# Replacements in a minibinder against a Monilinia SPX domain-containing protein

The target is an SPX domain-containing protein from Monilinia.

Target sequence: MSQNNTTHEFEMNFDEYIESIHSDLAYWEMLDETEVAITEQIARYEDRFLNTNFKIMVMERKRRQLASDSITPRVRQVELLSEYDNILNLLHPVLEWLKAQKEDLKDLWEARVRGDVETARDIEEAMDLEPAYF

Starting binder sequence: MRSEEEIREIRRRAKELLRKVDERSKKNPSESYSLMRAILEIMLDIIDNDDNFSEWLIDLMRWIVDMIEEKLS

Predicted complex (target, then binder):
């Protein structure tokens, strides 16, 4: 059984592209409209991911503070802890979903930039994207 | 009551989105659909098992439903 051991010659991944902008390289100016639109969608999902991660951090802190609170009556403490648990149980799969979305879009962007039409098509199909999504 | 109206609408939208996820997942199974299903099922479980929701939780649920609806549009 043969496997493809060849690493594709890849000029730039998404993170390298972002760094090239910071270093004032003109490479990014050669992207077409679809590639630019994908970068905008990645930025949207990144923002949502970071926001969700911040929400988790705040809720975990509040939960820890409540759990060690000796002033709040136990019945009320249990009710509030349950609410925080509901929020955290919801936020964790949201964080995972947002991470998956942004990573798939990065993979799509990279495939398109390197001209790998077959891989780009496979990713678009796996993501169930309409042809005019962008 | 305004909050009650908002929760009823979120429930309705979440159930509608869950049906769309189920339908699309049968045609094109994916981890994304599996995660969206889990999210919507957790949300509906929260709504069905509690009577009182903070504005923060309501806003969070609406934000999540908006994002999934956008993805499925």
């Amino acid at each position: 059984m043969s496997q493809n051991n060849t690493t594709h010659e890849f000029e730039m991944n998404f993170d390298e592209y972002i760094e090239s902008i910071h270093s004032d390289l003109a490479y990014w100016e050669m992207l077409d409209e679809t590639e630019v639109a994908i970068t905008e969608q990645i930025a949207r999902y990144e923002d949502r991911f970071l926001n969700t991660n911040f929400k988790i951090m705040v809720m975990e802190r509040k939960r820890r503070q409540l759990a060690s609170d000796s002033i709040t009556p136990r019945v009320r403490q249990v009710e509030l802890l349950s609410e925080y648990d509901n929020i955290l149980n919801l936020l964790h799969p949201v964080l995972e979903w947002l991470k998956a979305q942004k990573e798939d879009l990065k993979d799509l962007w990279e495939a398109r930039v390197r001209g790998d039409v077959e891989t780009a098509r496979d990713i678009e199909e796996a993501m169930d994207l309409e042809p005019a999504y962008f | 009551m305004r909050s009650e109206e908002e929760i009823r609408e979120i429930r309705r939208r979440a159930k509608e989105l869950l049906r769309k996820v189920d339908e699309r997942s049968k045609k094109n199974p994916s981890e994304s659909y599996s995660l969206m299903r889990a999210i919507l099922e957790i949300m509906l479980d929260i709504i069905d098992n509690d009577d009182n929701f903070s504005e923060w939780l309501i806003d969070l649920m609406r934000w999540i439903v908006d994002m999934i609806e956008e993805k499925l549009s």

Nothing here is measured in a laboratory: every structure and every outcome is a computed prediction.

## L57I

Binder Leu57, in helix 3, only grazes target Ile87. With L57I introduced, the predicted affinity falls. Ile57 rests against Ile87, but binder Trp56 loses that contact, and binder Asp50 and Ser54 lose their hydrogen bonds to target Asn86 and Glu83. Branching nearer the backbone may nudge these neighbours out of place.

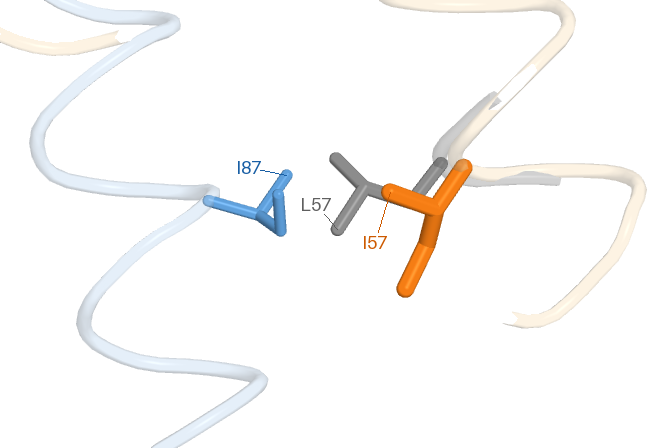
L57I beside target Ile87, with the old side chain gray, the new one orange and target residues blue. Only one of the repeated predictions is pictured each time, with dashes for its possible hydrogen bonds; the text follows the consensus of the predictions, so the two can differ.

## I39L

Binder Ile39, in helix 2, lies against target Pro93, Val94 and Trp97. Once I39L is introduced, the modelled interaction weakens sharply, and the binder has no reliable placement. Leucine is equally large and similarly hydrophobic, so shape probably matters here.

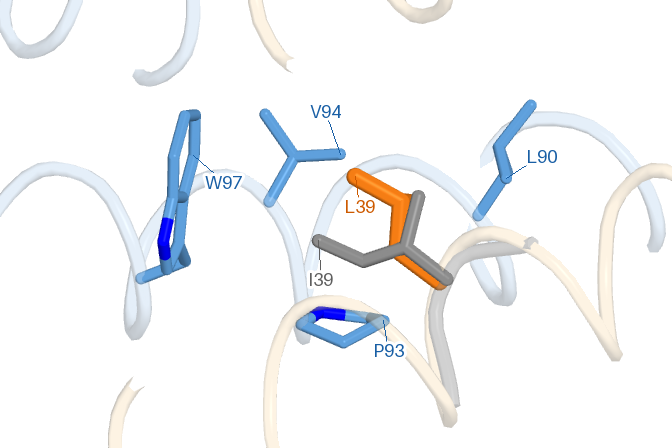
I39L with target Leu90, Pro93, Val94 and Trp97.

## I39V

Valine shortens the same Ile39 by one carbon while keeping its branch point. The I39V mutant is predicted to bind far less avidly than the best design so far. No trustworthy complex emerges, which suggests that filling this nonpolar patch also takes isoleucine's full length.

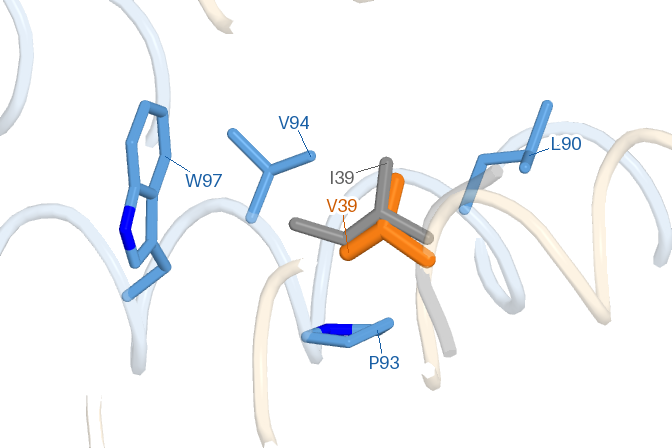
I39V with target Leu90, Pro93, Val94 and Trp97.

## M36Q

Binder Met36, in helix 2, leans on target Trp97. With M36Q in place, the binder is expected to bind much worse, and its position becomes uncertain. A polar amide may cover the tryptophan ring less well than methionine, a cost this starting interface seems unable to absorb.

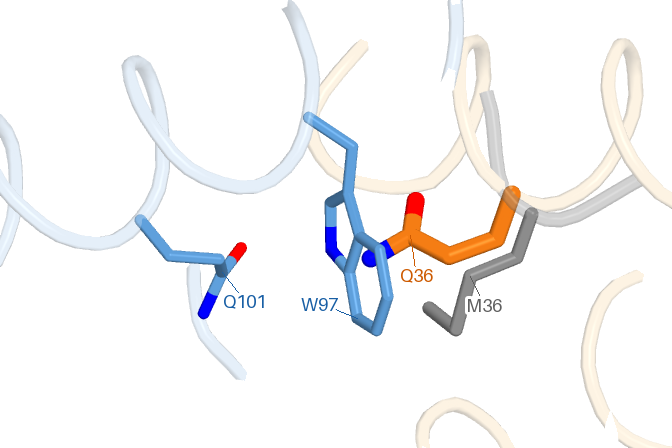
M36Q near target Trp97 and Gln101.

## I39Q

This replacement brings a polar group to where binder Ile39 meets target Pro93, Val94 and Trp97. With I39Q introduced, the computed affinity drops steeply, leaving no dependable binding geometry. Glutamine lacks isoleucine's shape, and its amide probably finds few partners on this surface.

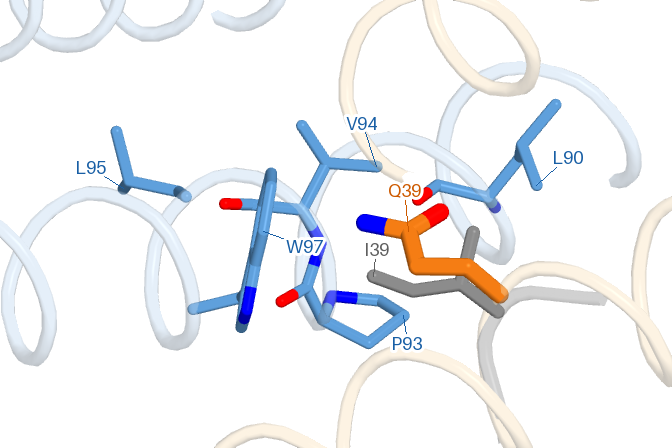
I39Q among target Leu90, Pro93, Val94, Leu95 and Trp97.

## L60R

Binder Leu60, in helix 3, nestles against target Lys55 and Leu91. Once L60R is introduced, the predicted interaction weakens greatly. The mutant cannot be placed with confidence, plausibly because arginine forces a bulky positive group between a leucine and an already positive lysine.

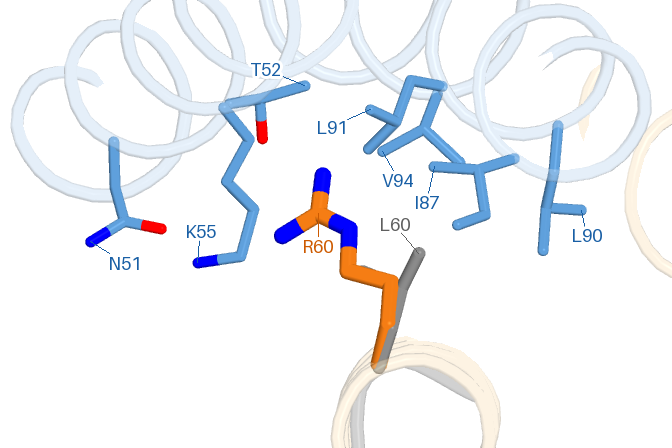
L60R amid target residues including Lys55, Ile87, Leu90, Leu91 and Val94.

## I68V

Binder Ile68, in helix 3, touches target Trp97. The I68V mutant is predicted to bind far less avidly than the best design so far, still the starting sequence. Its docking is unresolved, but valine may simply be too short to reach the ring well.

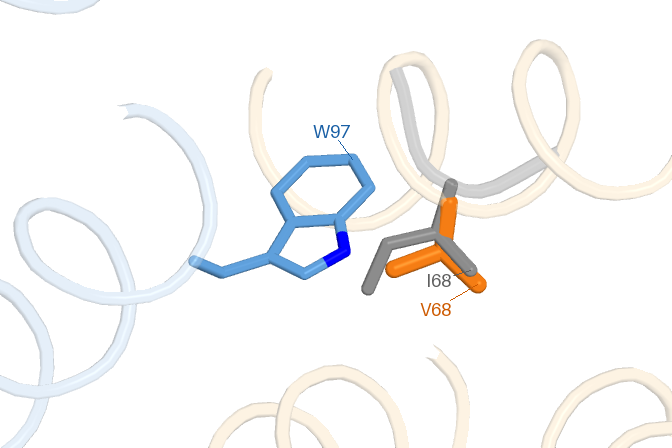
I68V next to target Trp97.

## S32N

Binder Ser32, in helix 2, hydrogen-bonds to target Trp97 and Gln101. With S32N in place, the binder is expected to bind better. Asn32 keeps the same partners, while binder Ile46 slips off target Leu90. The contacts alone do not explain the gain, though the longer amide may allow better hydrogen-bond geometry. S32N is carried forward.

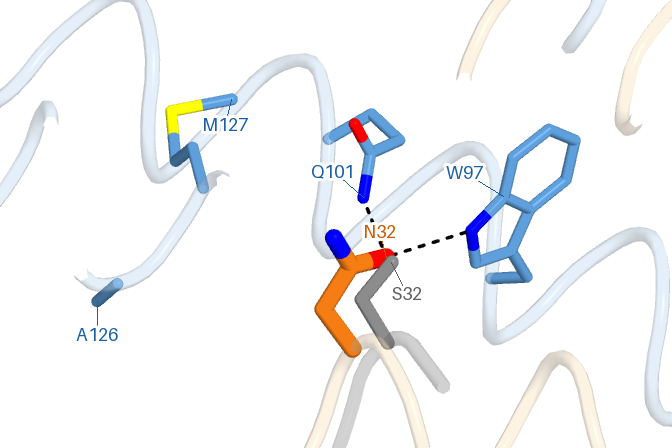
S32N with target Trp97, Gln101, Ala126 and Met127.

## E70K

Binder Glu70, in helix 3, forms salt bridges with target Arg44 and Arg48. With E70K introduced, the predicted affinity falls far below that of the S32N design. Lys70 finds no lasting partner. Elsewhere, binder Ile46 regains target Leu90 as binder Met43 loses it, and binder Leu60 leaves target Lys55. Reversing the charge probably turns attraction to the arginines into repulsion.

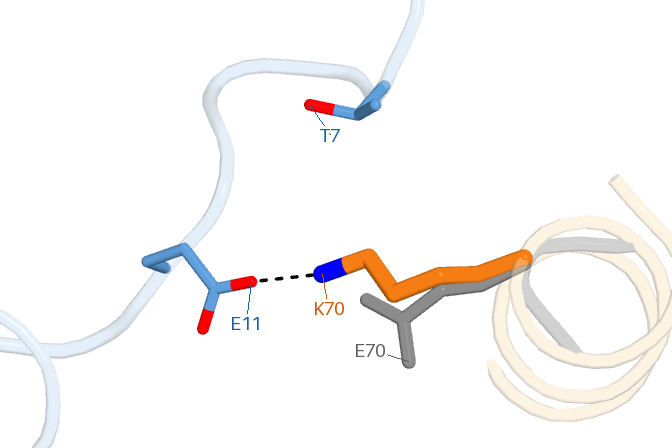
E70K shown with target Thr7 and Glu11.

## K71A

Binder Lys71, in helix 3, lies along target Trp97 and hydrogen-bonds to the backbone of target Met127. Once K71A is introduced, the modelled interaction strengthens. Ala71 still touches Trp97, and binder Asn32 gains contact with target Ala100.

The Met127 bond disappears, as do binder Asn28's bond to the target Glu125 backbone and binder Tyr33's bond and packing with target Asp128. Removing a long, flexible side chain may let the helices settle better around Trp97, outweighing those losses. The best design so far is now S32N/K71A.

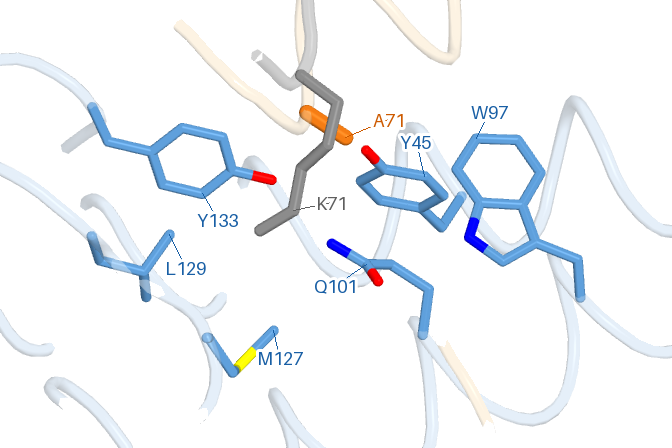
K71A among target Tyr45, Trp97, Gln101, Met127, Leu129 and Tyr133.

## M61W

Binder Met61, in helix 3, makes only glancing contact with target Leu90. The M61W mutant is predicted to bind much less avidly than the best design so far, and no credible arrangement is found. The large, rigid ring may crowd the interface or the binder's own helices.

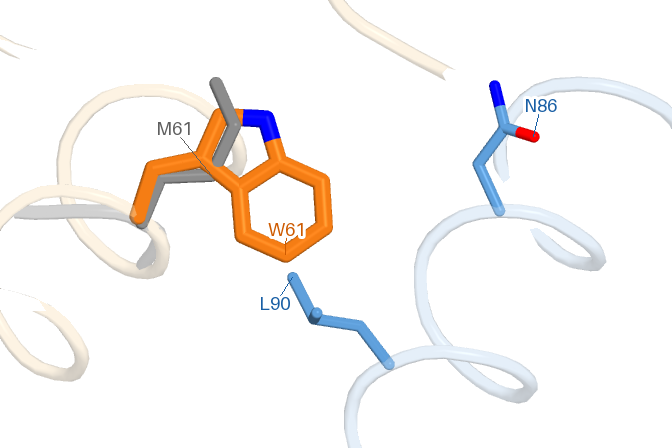
M61W near target Asn86 and Leu90.

## I68M

Binder Ile68 still rests on target Trp97. With I68M in place, the binder is expected to bind about the same. Met68 keeps the ring contact. Binder Asn28 regains its bond to the target Glu125 backbone, binder Ile46 and Leu57 meet target Leu90 and Ile87 respectively, and binder Leu60 leaves target Lys55.

Methionine may supply the reach that valine lacks, although valine was tried in a different background. Ile68 stays.

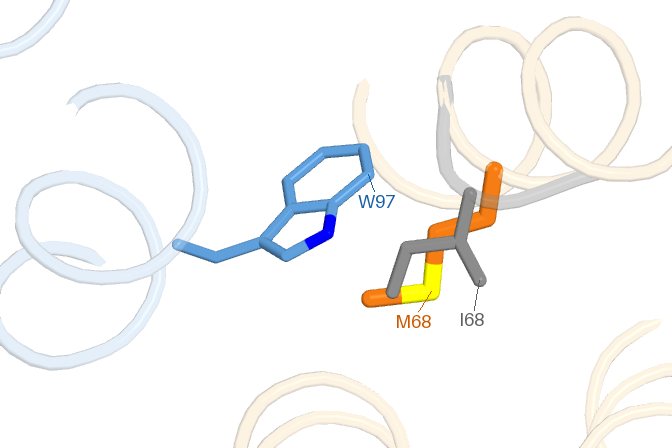
I68M next to target Trp97.

## M36Q in the S32N/K71A background

Binder Met36 touches target Trp97 here too. With M36Q introduced, the predicted affinity holds roughly steady, and Gln36 lies against the same ring. This replacement was very costly in the starting design, so S32N and K71A may together give the interface enough margin to tolerate it. Met36 is retained.

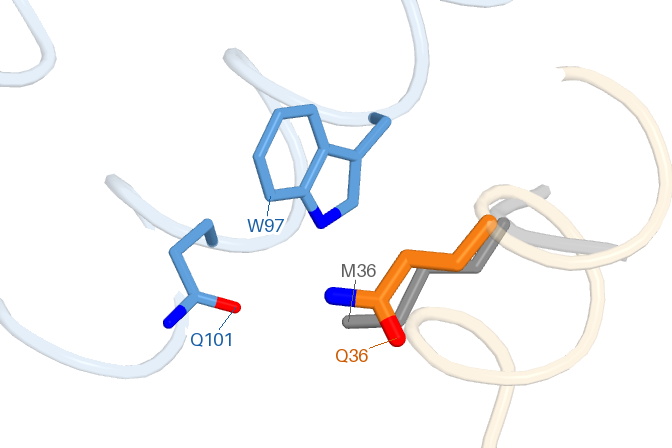
M36Q beside target Trp97 and Gln101.

## N32S

In the best design so far, binder Asn32 sits against target Ala100 and Gln101 and hydrogen-bonds to Gln101 and Asp104. Once N32S is introduced, the computed interaction weakens. Ser32 bonds to target Trp97 and Gln101 but misses Ala100 and Asp104, probably for lack of reach. Asparagine is thus favored with either lysine or alanine at binder position 71, and it stays.

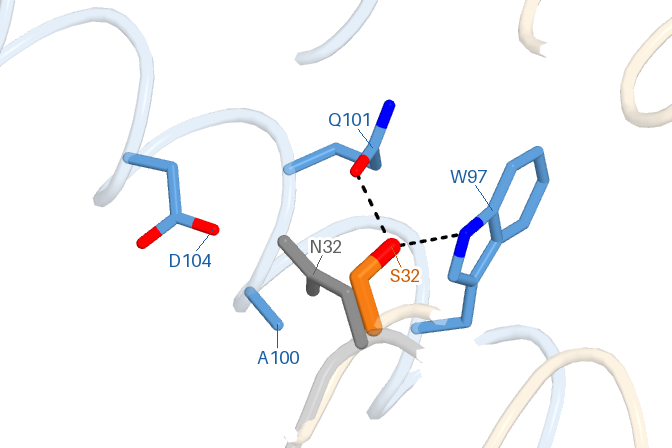
N32S with target Trp97, Ala100, Gln101 and Asp104.

## R24K

Binder Arg24, in helix 1, touches target loop residue Asp128 and forms a salt bridge with it. The R24K mutant is predicted to bind about as avidly as the best design so far. Lys24 preserves the packing and the bridge, suggesting that either long, positive side chain serves. Arg24 is kept.

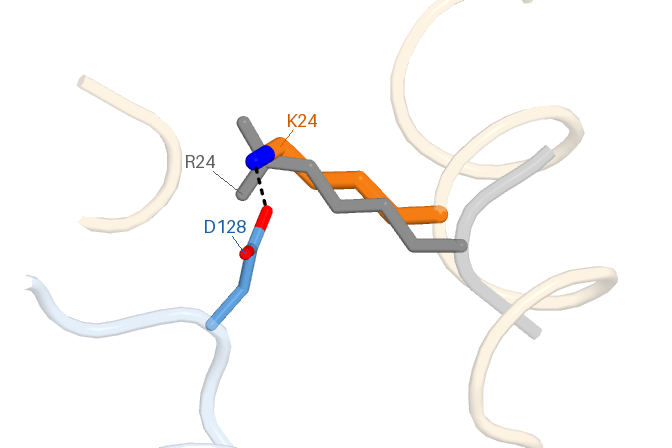
R24K facing target Asp128.

## E70M

Binder Glu70 still pairs with target Arg44 and Arg48. With E70M in place, the binder is expected to bind worse. Met70 makes no stable contact with the target, so losing the salt bridges probably accounts for the decline. The penalty is smaller than with lysine, as would follow if a neutral residue avoids repulsion, though the backgrounds differ.

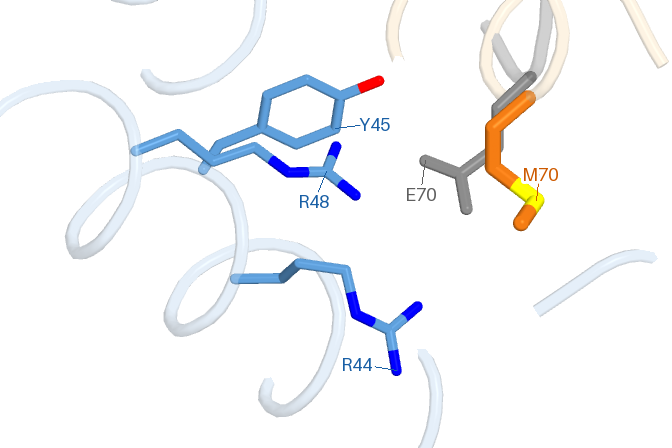
E70M near target Arg44, Tyr45 and Arg48.

## The final design

The best design overall is S32N/K71A. It has a confidently modelled interface and is predicted to bind far better than the starting binder.

Final binder sequence: MRSEEEIREIRRRAKELLRKVDERSKKNPSENYSLMRAILEIMLDIIDNDDNFSEWLIDLMRWIVDMIEEALS

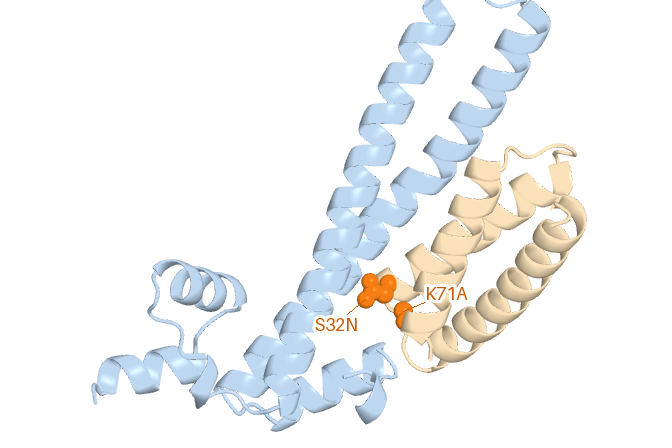
The whole final complex, with the target pale blue, the binder pale orange and the S32N/K71A side chains as orange spheres.

## What this target wants from a binder

The predictions favor close-fitting hydrophobic side chains along target Leu90, Leu91, Pro93, Val94 and Trp97. Binder position 39 needs isoleucine over every alternative tried, and position 60 prefers leucine to arginine. Around Trp97, binder position 68 accepts isoleucine or methionine, and position 71 does better with alanine than lysine. Methionine is the safer choice at binder position 36, where glutamine is tolerated only in the improved background. Binder Leu35, Ile42, Met43, Trp56, Trp63, Ile64 and Met67 also pack into the interface but remain untested.

At the polar edges, the predictions favor binder Asn32 reaching target Gln101 and Asp104, and a negative charge at binder position 70 facing target Arg44 and Arg48. Arginine and lysine serve alike at binder position 24, opposite target Asp128.

They disfavor reshaping Ile39, shortening Ile68, placing positive charge at binder positions 60 or 70, and putting tryptophan at position 61. They also disfavor isoleucine at binder position 57, which adds a contact but loses the nearby hydrogen bonds to target Glu83 and Asn86.